Interviewer: The target is a DUF928 domain-containing protein from Synechococcales: MLPTRTLLLVALAAALAPPSWAEGGGVRPEDARPPGLLLLQERPGLGGKQAIGIYGAVADAKTPGLWRIKLWDEQPNDVKVRSETIRCTPAAPMRVTSDGPNLYIRELNPGGAITTANHIDHLVWWATCFPEQAGKDPAGLGPLARQLGYSGSLRESEQIVPGRYR

The starting design is a 75-residue minibinder: LEGLSPRERERELRRRNNRLVLRRIREIMARKSAGVARVGRAESGLSEEANRRRDARDHRELMEFLQILLNEYFQ

A model of the two together, with the target as the first chain:
Amino acid sequence: MLPTRTLLLVALAAALAPPSWAEGGGVRPEDARPPGLLLLQERPGLGGKQAIGIYGAVADAKTPGLWRIKLWDEQPNDVKVRSETIRCTPAAPMRVTSDGPNLYIRELNPGGAITTANHIDHLVWWATCFPEQAGKDPAGLGPLARQLGYSGSLRESEQIVPGRYR
Amino acid sequence: LEGLSPRERERELRRRNNRLVLRRIREIMARKSAGVARVGRAESGLSEEANRRRDARDHRELMEFLQILLNEYFQ
């Protein structure tokens, strides 16, 4: 009687095989990107790429310069989608975000200094307000911002407004 | 609040909270508009009267924007 153990080891190896997603069955976050996604950053990460983009931009029918967007925040094994409100108007340009408990109002200075801390805010803002510039380094867009009517002399800030959620 | 039904109490407390948040936003706006107006006047080439009209419009539009945020986020 040949040991059934040899057949069991083959069956156990098959039962212990990696999930079929690893061998071509799964959908990676970068393969699930929505139509019309404007990629702003793409960086290597553990197990895959990290990426940020925007999509689904809708202008408010009554309020010039008010845009609503979706932020696509892609990690190697996860995607988060957030709704954001963008003010494109030269007199107090803004990026408005929420983490549930708080509303974050970021007042921006297009045409001003770009730092590591504000770089992503300007990427999102440019891609929303001037989609033709999406993904370009905002540090090189200062002259264009001035030509478009942005003073470059505003003070950037972040205001946190605590509140109740719907 | 005394004498209100539970539903009426909830409505009143929500209304009070929204007023407090709106006041906070208005304070932020007032500080920023004053600063923006001064810089914009120097760079605009407009008359003093035209600059005042532009600054007043810009302030009203920002207040309207902040009111939209209040309505969408805090209702």
């Amino acid at each position: 009687m040949l040991p059934t153990r040899t057949l069991l080891l083959v069956a156990l190896a098959a039962a212990l095989a990696p999930p079929s997603w690893a061998e071509g069955g799964g959908v990676r976050p970068e393969d699930a990107r929505p139509p019309g996604l404007l990629l702003l950053q793409e960086r290597p990460g553990l197990g895959g790429k990290q990426a940020i983009g925007i999509y689904g931009a809708v202008a408010d029918a009554k309020t010039p310069g008010l845009w609503r967007i979706k932020l696509w925040d892609e990690q190697p094994n996860d995607v988060k989608v957030r709704s954001e409100t963008i003010r494109c108007t030269p007199a107090a340009p803004m990026r408005v975000t929420s983490d549930g408990p708080n509303l974050y109002i970021r007042e921006l200075n297009p045409g001003g200094a770009i730092t590591t801390a504000n770089h992503i805010d300007h990427l999102v803002w440019w891609a929303t307000c001037f989609p033709e510039q999406a993904g370009k380094d905002p540090a090189g867009l200062g002259p264009l911002a001035r030509q478009l009517g942005y003073s470059g002399s505003l003070r950037e800030s972040e205001q946190i407004v605590p509140g109740r959620y719907r | 609040l005394e004498g209100l039904s539970p539903r009426e109490r909830e409505r009143e407390l929500r209304r009070r909270n929204n007023r407090l948040v709106l006041r906070r936003i208005r304070e932020i706006m007032a500080r920023k508009s004053a600063g923006v107006a001064r810089v914009g006047r120097a760079e605009s080439g407009l008359s003093e009267e035209a600059n005042r009209r532009r600054d007043a419009r810009d302030h009203r539009e920002l207040m309207e924007f902040l009111q939209i945020l209040l309505n969408e986020y805090f209702q």

How does it sit?

Designer: Its second helix lies against the target's strands, with Phe65 and Leu69 on a largely hydrophobic patch that includes target Met94, Val96, Leu103 and Ile105. Binder Glu72 pairs with target Arg68, and Lys32, in the first helix, with target Glu107. All structures and binding effects here are computed and would need confirming by experiment.

Interviewer: What does Glu61Gln do in the binder's second helix?

Designer: It scores level with the start, which remains the current lead. Glutamate only grazes target Arg87 and Thr89. Glutamine's backbone hydrogen-bonds to Arg87, with no evident benefit.

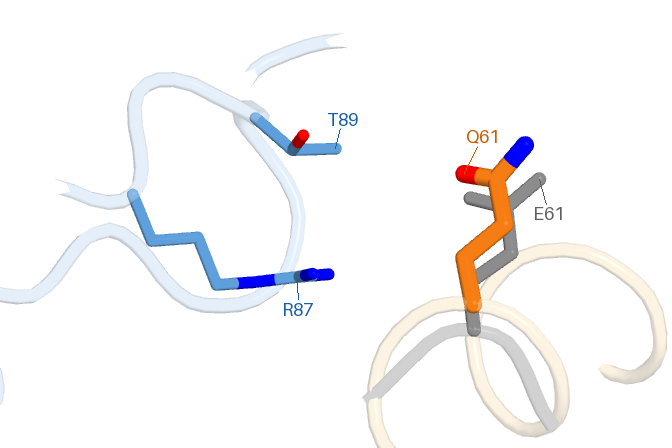
Glu61Gln, with the old side chain gray, the new one orange, and target Arg87 and Thr89 blue. The close-ups each come from a single predicted structure, whose polar contacts are dashed; the description keeps to bonds found in a majority of the models.

Interviewer: And Leu69Phe, further along that helix?

Designer: A large predicted loss. Leucine fits among target Thr85, Val96, Leu103 and Ile105, whereas this candidate has no reliable placement. The ring is probably too bulky.

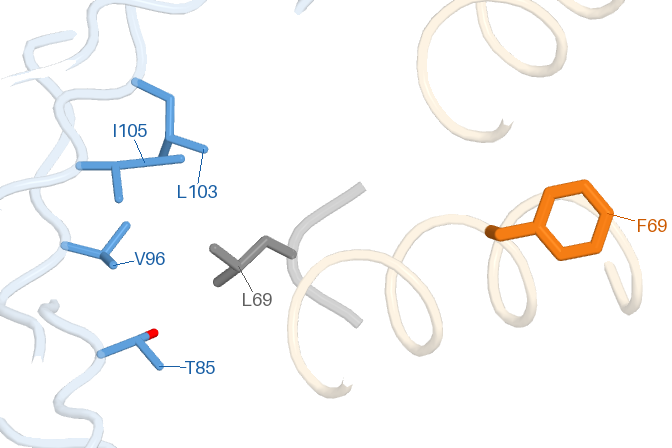
Leu69Phe overlaid on the earlier pose, with target Thr85, Val96, Leu103 and Ile105.

Interviewer: What about Phe65Lys?

Designer: It scores far below the current lead. Phenylalanine rests against target Leu66, Thr85, Arg87, Met94 and Val96; with lysine, the pose becomes uncertain. A positive charge likely suits neither the hydrophobic surface nor Arg87.

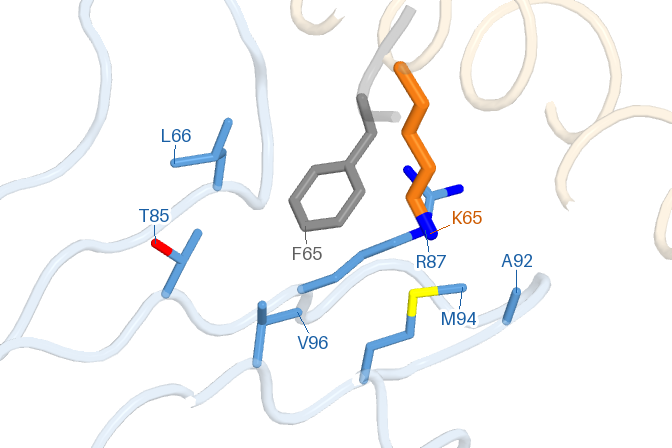
Phe65Lys overlaid on the earlier pose, with target Leu66, Arg87, Met94 and Val96.

Interviewer: And the uncharged Phe65Gln?

Designer: Also a large predicted loss, with no convincing pose. That suggests the missing hydrophobic ring matters, whatever the charge.

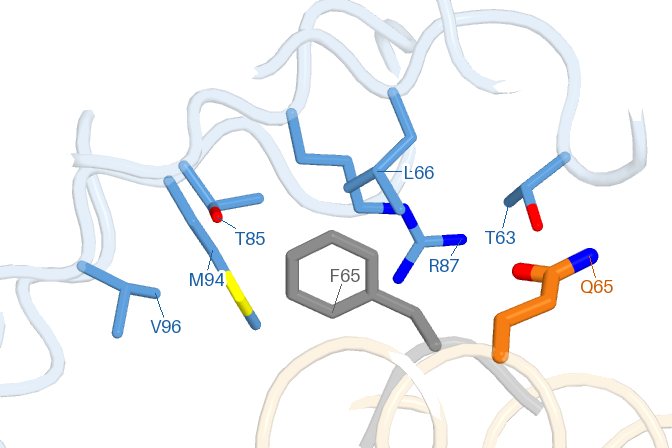
Phe65Gln among target Leu66, Thr85, Arg87, Met94 and Val96.

Interviewer: How does Glu72Ile fare?

Designer: This candidate scores far below the current lead and cannot be placed reliably. Isoleucine cannot make glutamate's salt bridge to target Arg68, which plausibly secures this end of the helix.

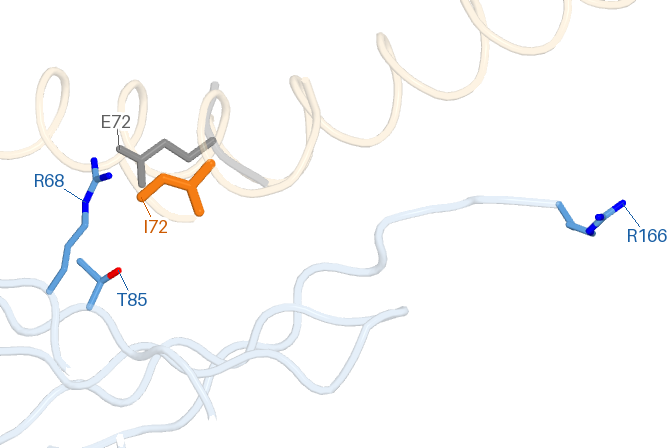
Glu72Ile near target Arg68, Thr85 and Arg166.

Interviewer: What happens with Phe65Tyr?

Designer: It brings a large predicted loss and an uncertain pose. Tyrosine adds only a hydroxyl, so the patch around target Met94 and Val96 may lack room or a partner for that polar group.

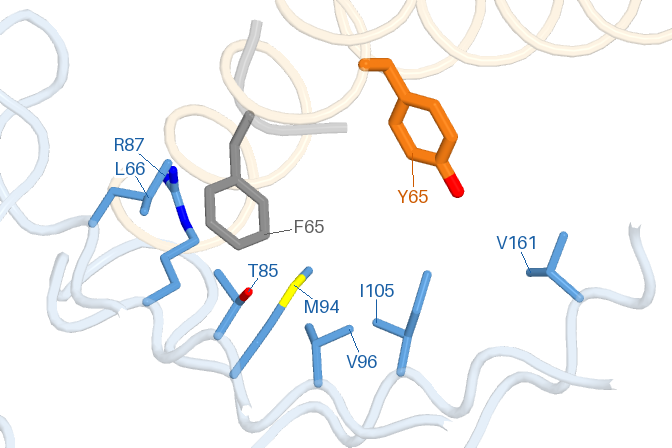
Phe65Tyr overlaid on the earlier pose, with target Leu66, Met94, Val96 and Ile105.

Interviewer: And Val39Ser, in the first helix?

Designer: Essentially no change, so the start stays the current lead. Valine only skims target Ser153, and serine finds no lasting partner, so little seems at stake.

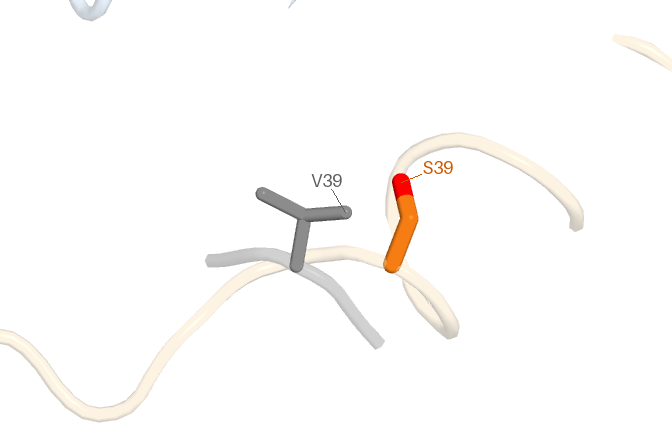
Val39Ser with the old binder overlaid on the new pose and no target residue close enough to draw.

Interviewer: What about Ile28Ser, in the same helix?

Designer: A predicted gain, making this the current lead. Isoleucine lay against target Gln159, while serine just brushes target Glu107. The binder shifts: its Leu70 meets target Val161 and its Tyr73 trades target Ser98 for Arg164, while its Phe74 leaves target Leu103. The smaller side chain may let the whole binder settle better.

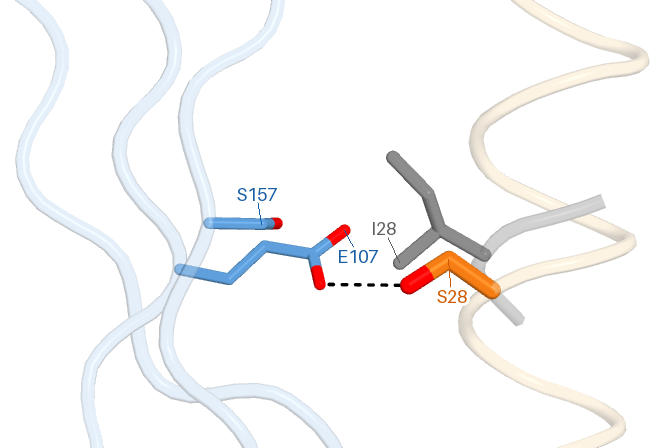
Ile28Ser with the old binder overlaid on the new pose, near target Glu107 and Ser157.

Interviewer: With Ser28 carried forward, what does Lys32Arg do?

Designer: It scores about the same and is not kept. Arginine loses lysine's packing against target Arg155, but retains the hydrogen bond to that residue's backbone and the salt bridge to target Glu107. Those polar links appear to be what counts.

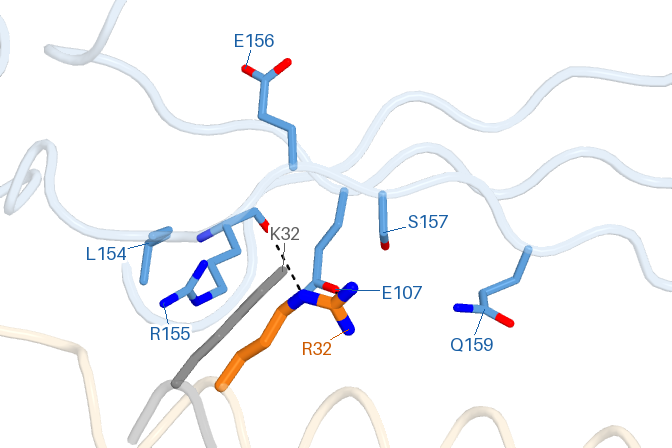
Lys32Arg beside target Glu107 and Arg155.

Interviewer: And Glu61Gly?

Designer: No appreciable change, so glutamate stays. Its faint contacts with target Arg87 and Thr89 give way to a hydrogen bond from glycine's backbone to Arg87. As glutamine also suggested, this side chain seems to contribute little.

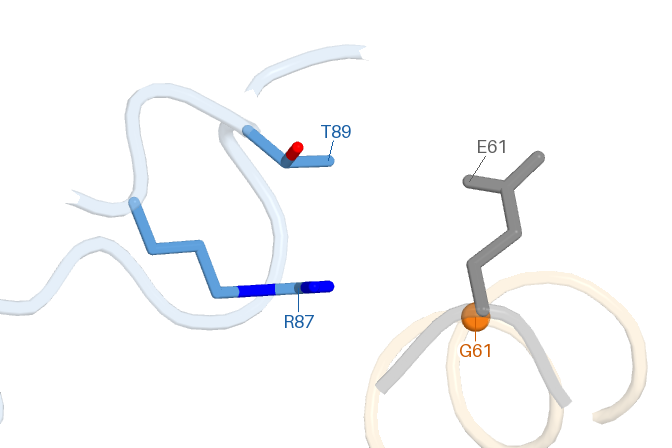
Glu61Gly beside target Arg87 and Thr89.

Interviewer: How does Gly40Phe fare, in the first helix?

Designer: It scores far above the current lead and replaces it. Glycine had no persistent contact, whereas phenylalanine reaches Ala91 and Ser151 in the target's loops. Binder Val21, Lys32 and Val36 also gain packing against target Pro162, Ala92 and Ala91, respectively. The ring probably fills unused space and helps seat the helix.

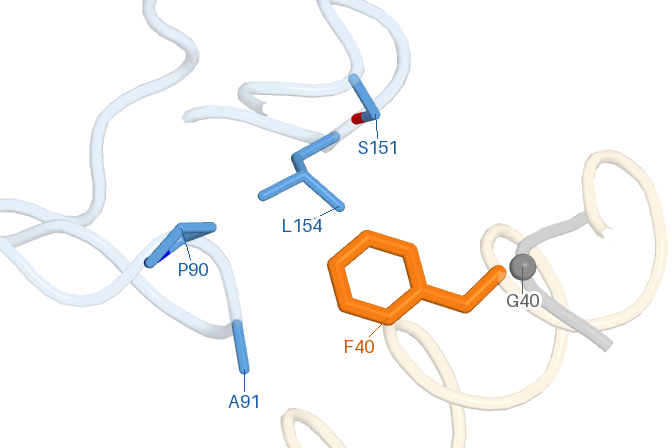
Gly40Phe with the old binder overlaid on the new pose, near target Pro90, Ala91, Ser151 and Leu154.

Interviewer: On top of Ile28Ser/Gly40Phe, what does Asp58Ile do in the second helix?

Designer: It gives a predicted loss. Both side chains lie against target Ala91, but binder Lys32 loses target Ala92, Phe40 loses target Ser151, and Glu43 loses its hydrogen bond to target Ser153. The substitution may unsettle the neighboring helix.

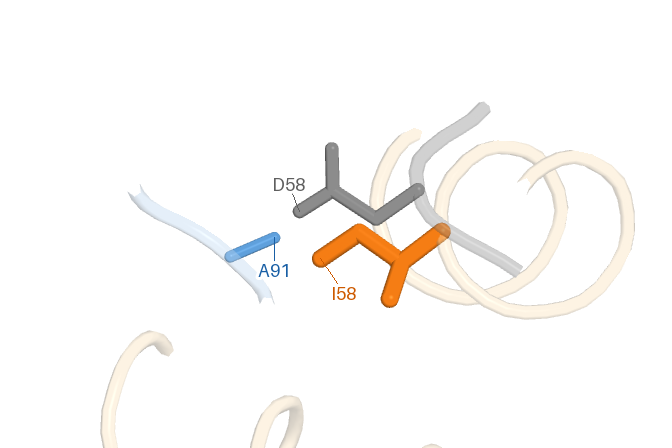
Asp58Ile beside target Ala91.

Interviewer: And Asp58Leu?

Designer: That also scores below the current lead. Leucine hardly reaches target Ala91. Binder Glu72 and Tyr73 gain contacts, but Phe40, Leu62 and Ile68 lose target Ser151, Arg87 and Thr63, respectively. Short, polar aspartate seems to suit this spot better than either hydrophobic residue.

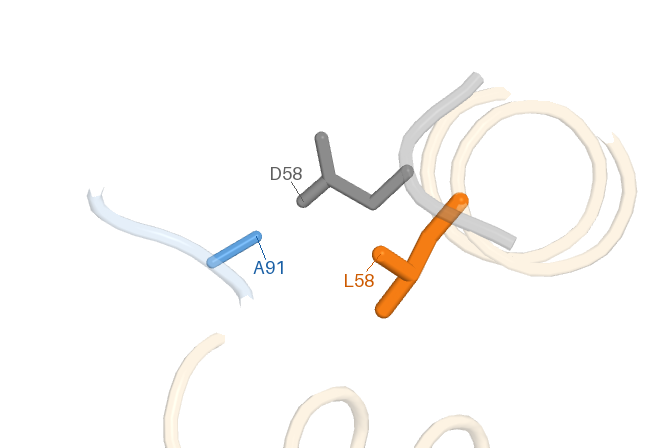
Asp58Leu beside target Ala91.

Interviewer: What about Leu66Ala, in the binder's second helix?

Designer: A predicted gain, and it becomes the current lead. Leucine only grazed target Ile105, and alanine makes no regular contact. Binder Met29 now meets Ile105, while Asn17 and Tyr73 hydrogen-bond to the target backbone at Gly163 and Thr85. Trimming the side chain may let the helices reseat, although binder Val21, Ser28 and Phe40 give up contacts with target Pro162, Gln159 and Ser151.

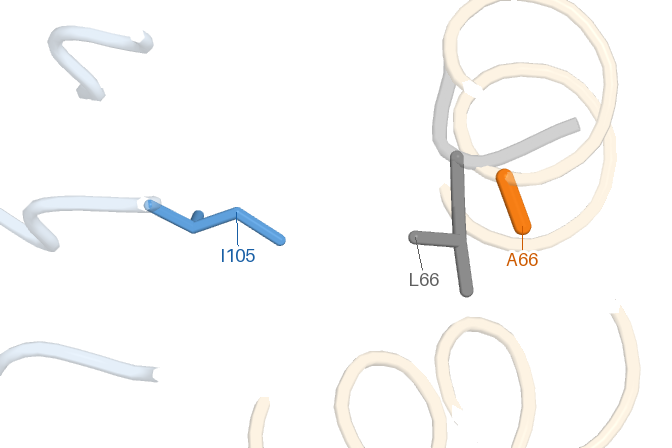
Binder Leu66Ala near target Ile105.

Interviewer: With Ala66 included, what does Lys32Ile do?

Designer: The candidate scores far below the current lead, with no dependable pose. Lysine touches target Ala92, pairs with Glu107 and hydrogen-bonds to the backbone of Arg155. Isoleucine can make neither polar link, which likely explains why it fares so differently from arginine.

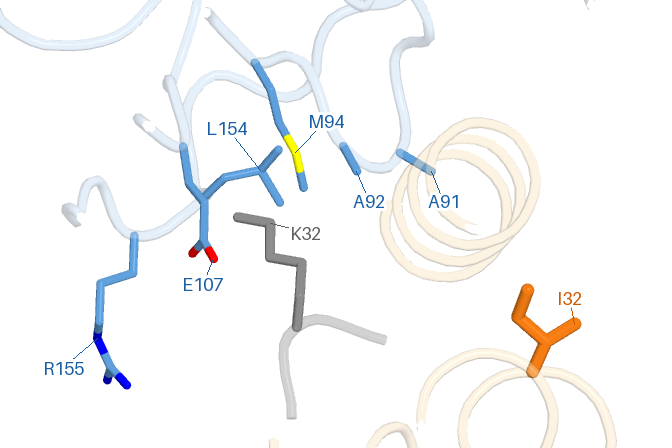
Lys32Ile overlaid on the earlier pose, with target Ala92, Glu107 and Arg155.

Interviewer: And Tyr73Glu, at the end of the second helix?

Designer: The predicted loss is large, and the placement uncertain. Tyrosine covers target Val96, Ser98 and Leu103 and hydrogen-bonds to Thr85, while its backbone bonds to target Arg164. Shorter, charged glutamate probably cannot combine that packing and reach.

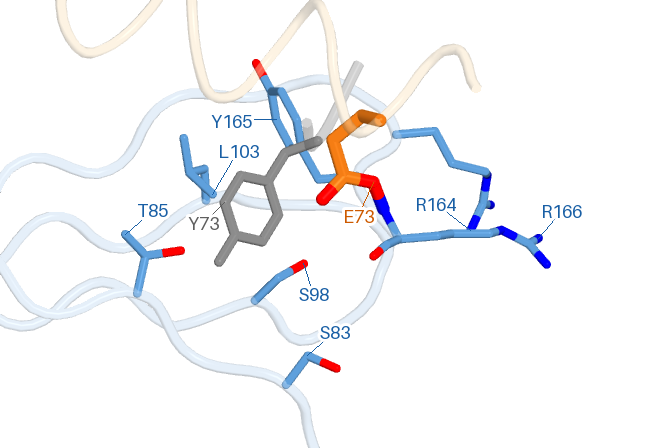
Tyr73Glu among target Thr85, Ser98, Leu103 and Arg164.

Interviewer: What about Phe74Tyr, in the adjoining loop?

Designer: It scores on a par with the current lead, so phenylalanine stays. Both rings contact target Leu103, Gly163 and Arg164. Tyrosine exchanges packing against target Val161 for hydrogen bonds to the backbone of Val161 and Pro162, apparently an even trade.

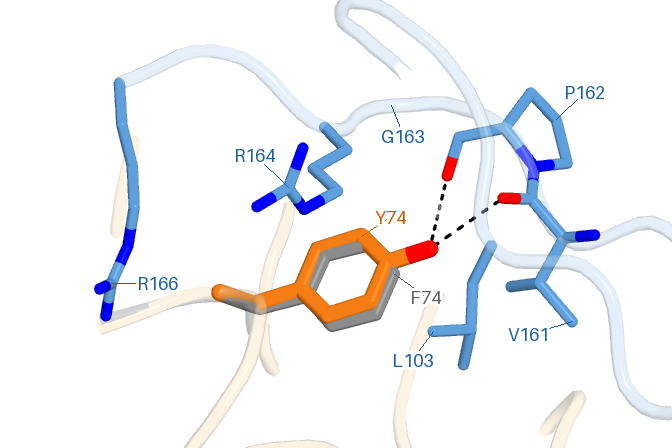
Phe74Tyr with target Leu103, Val161, Pro162, Gly163 and Arg164.

Interviewer: And Arg24Gln, in the first helix?

Designer: Little changes, and the current lead stands. Arginine rests against target Pro162; glutamine instead meets target Val161 and hydrogen-bonds to the backbone of Ile160. Binder Tyr73 adds a bond to the backbone of target Ser83, but the new contacts bring no predicted gain.

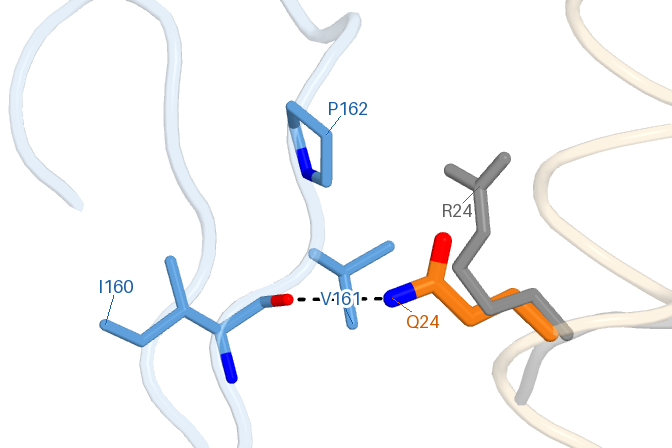
Arg24Gln beside target Ile160, Val161 and Pro162.

Interviewer: Which candidate is best overall?

Designer: Ile28Ser/Gly40Phe/Leu66Ala, which scores far above the start and has a confidently predicted interface: LEGLSPRERERELRRRNNRLVLRRIRESMARKSAGVARVFRAESGLSEEANRRRDARDHRELMEFAQILLNEYFQ

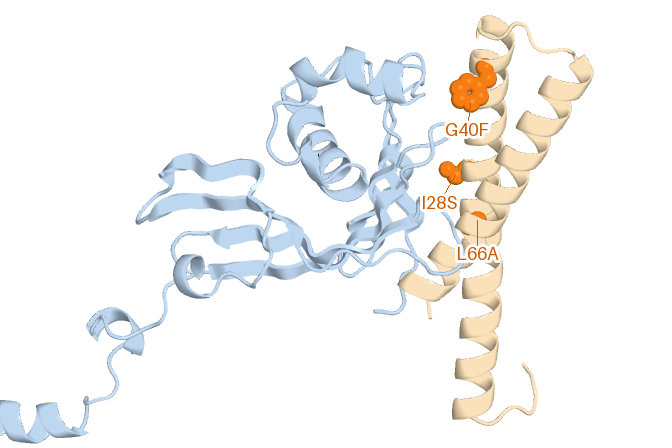
The final complex, with the target pale blue, the binder pale orange and side chains that differ from the start as orange spheres.

Interviewer: So what does this target want from a binder?

Designer: The predictions favor closely fitted hydrophobic side chains on its strands: phenylalanine at binder position 65, leucine at 69, and tyrosine at 73, which also hydrogen-bonds to target Thr85. Around these, they favor lysine or arginine at 32 for target Glu107, glutamate at 72 for target Arg68, and phenylalanine at 40 against target Ala91. Small residues at 28 and 66 seem to help indirectly, while 24, 39, 61 and 74 tolerate the substitutions tried.

They argue against extra bulk at 69, polar groups at 65, glutamate at 73, isoleucine or leucine in place of Asp58, and giving up either salt bridge.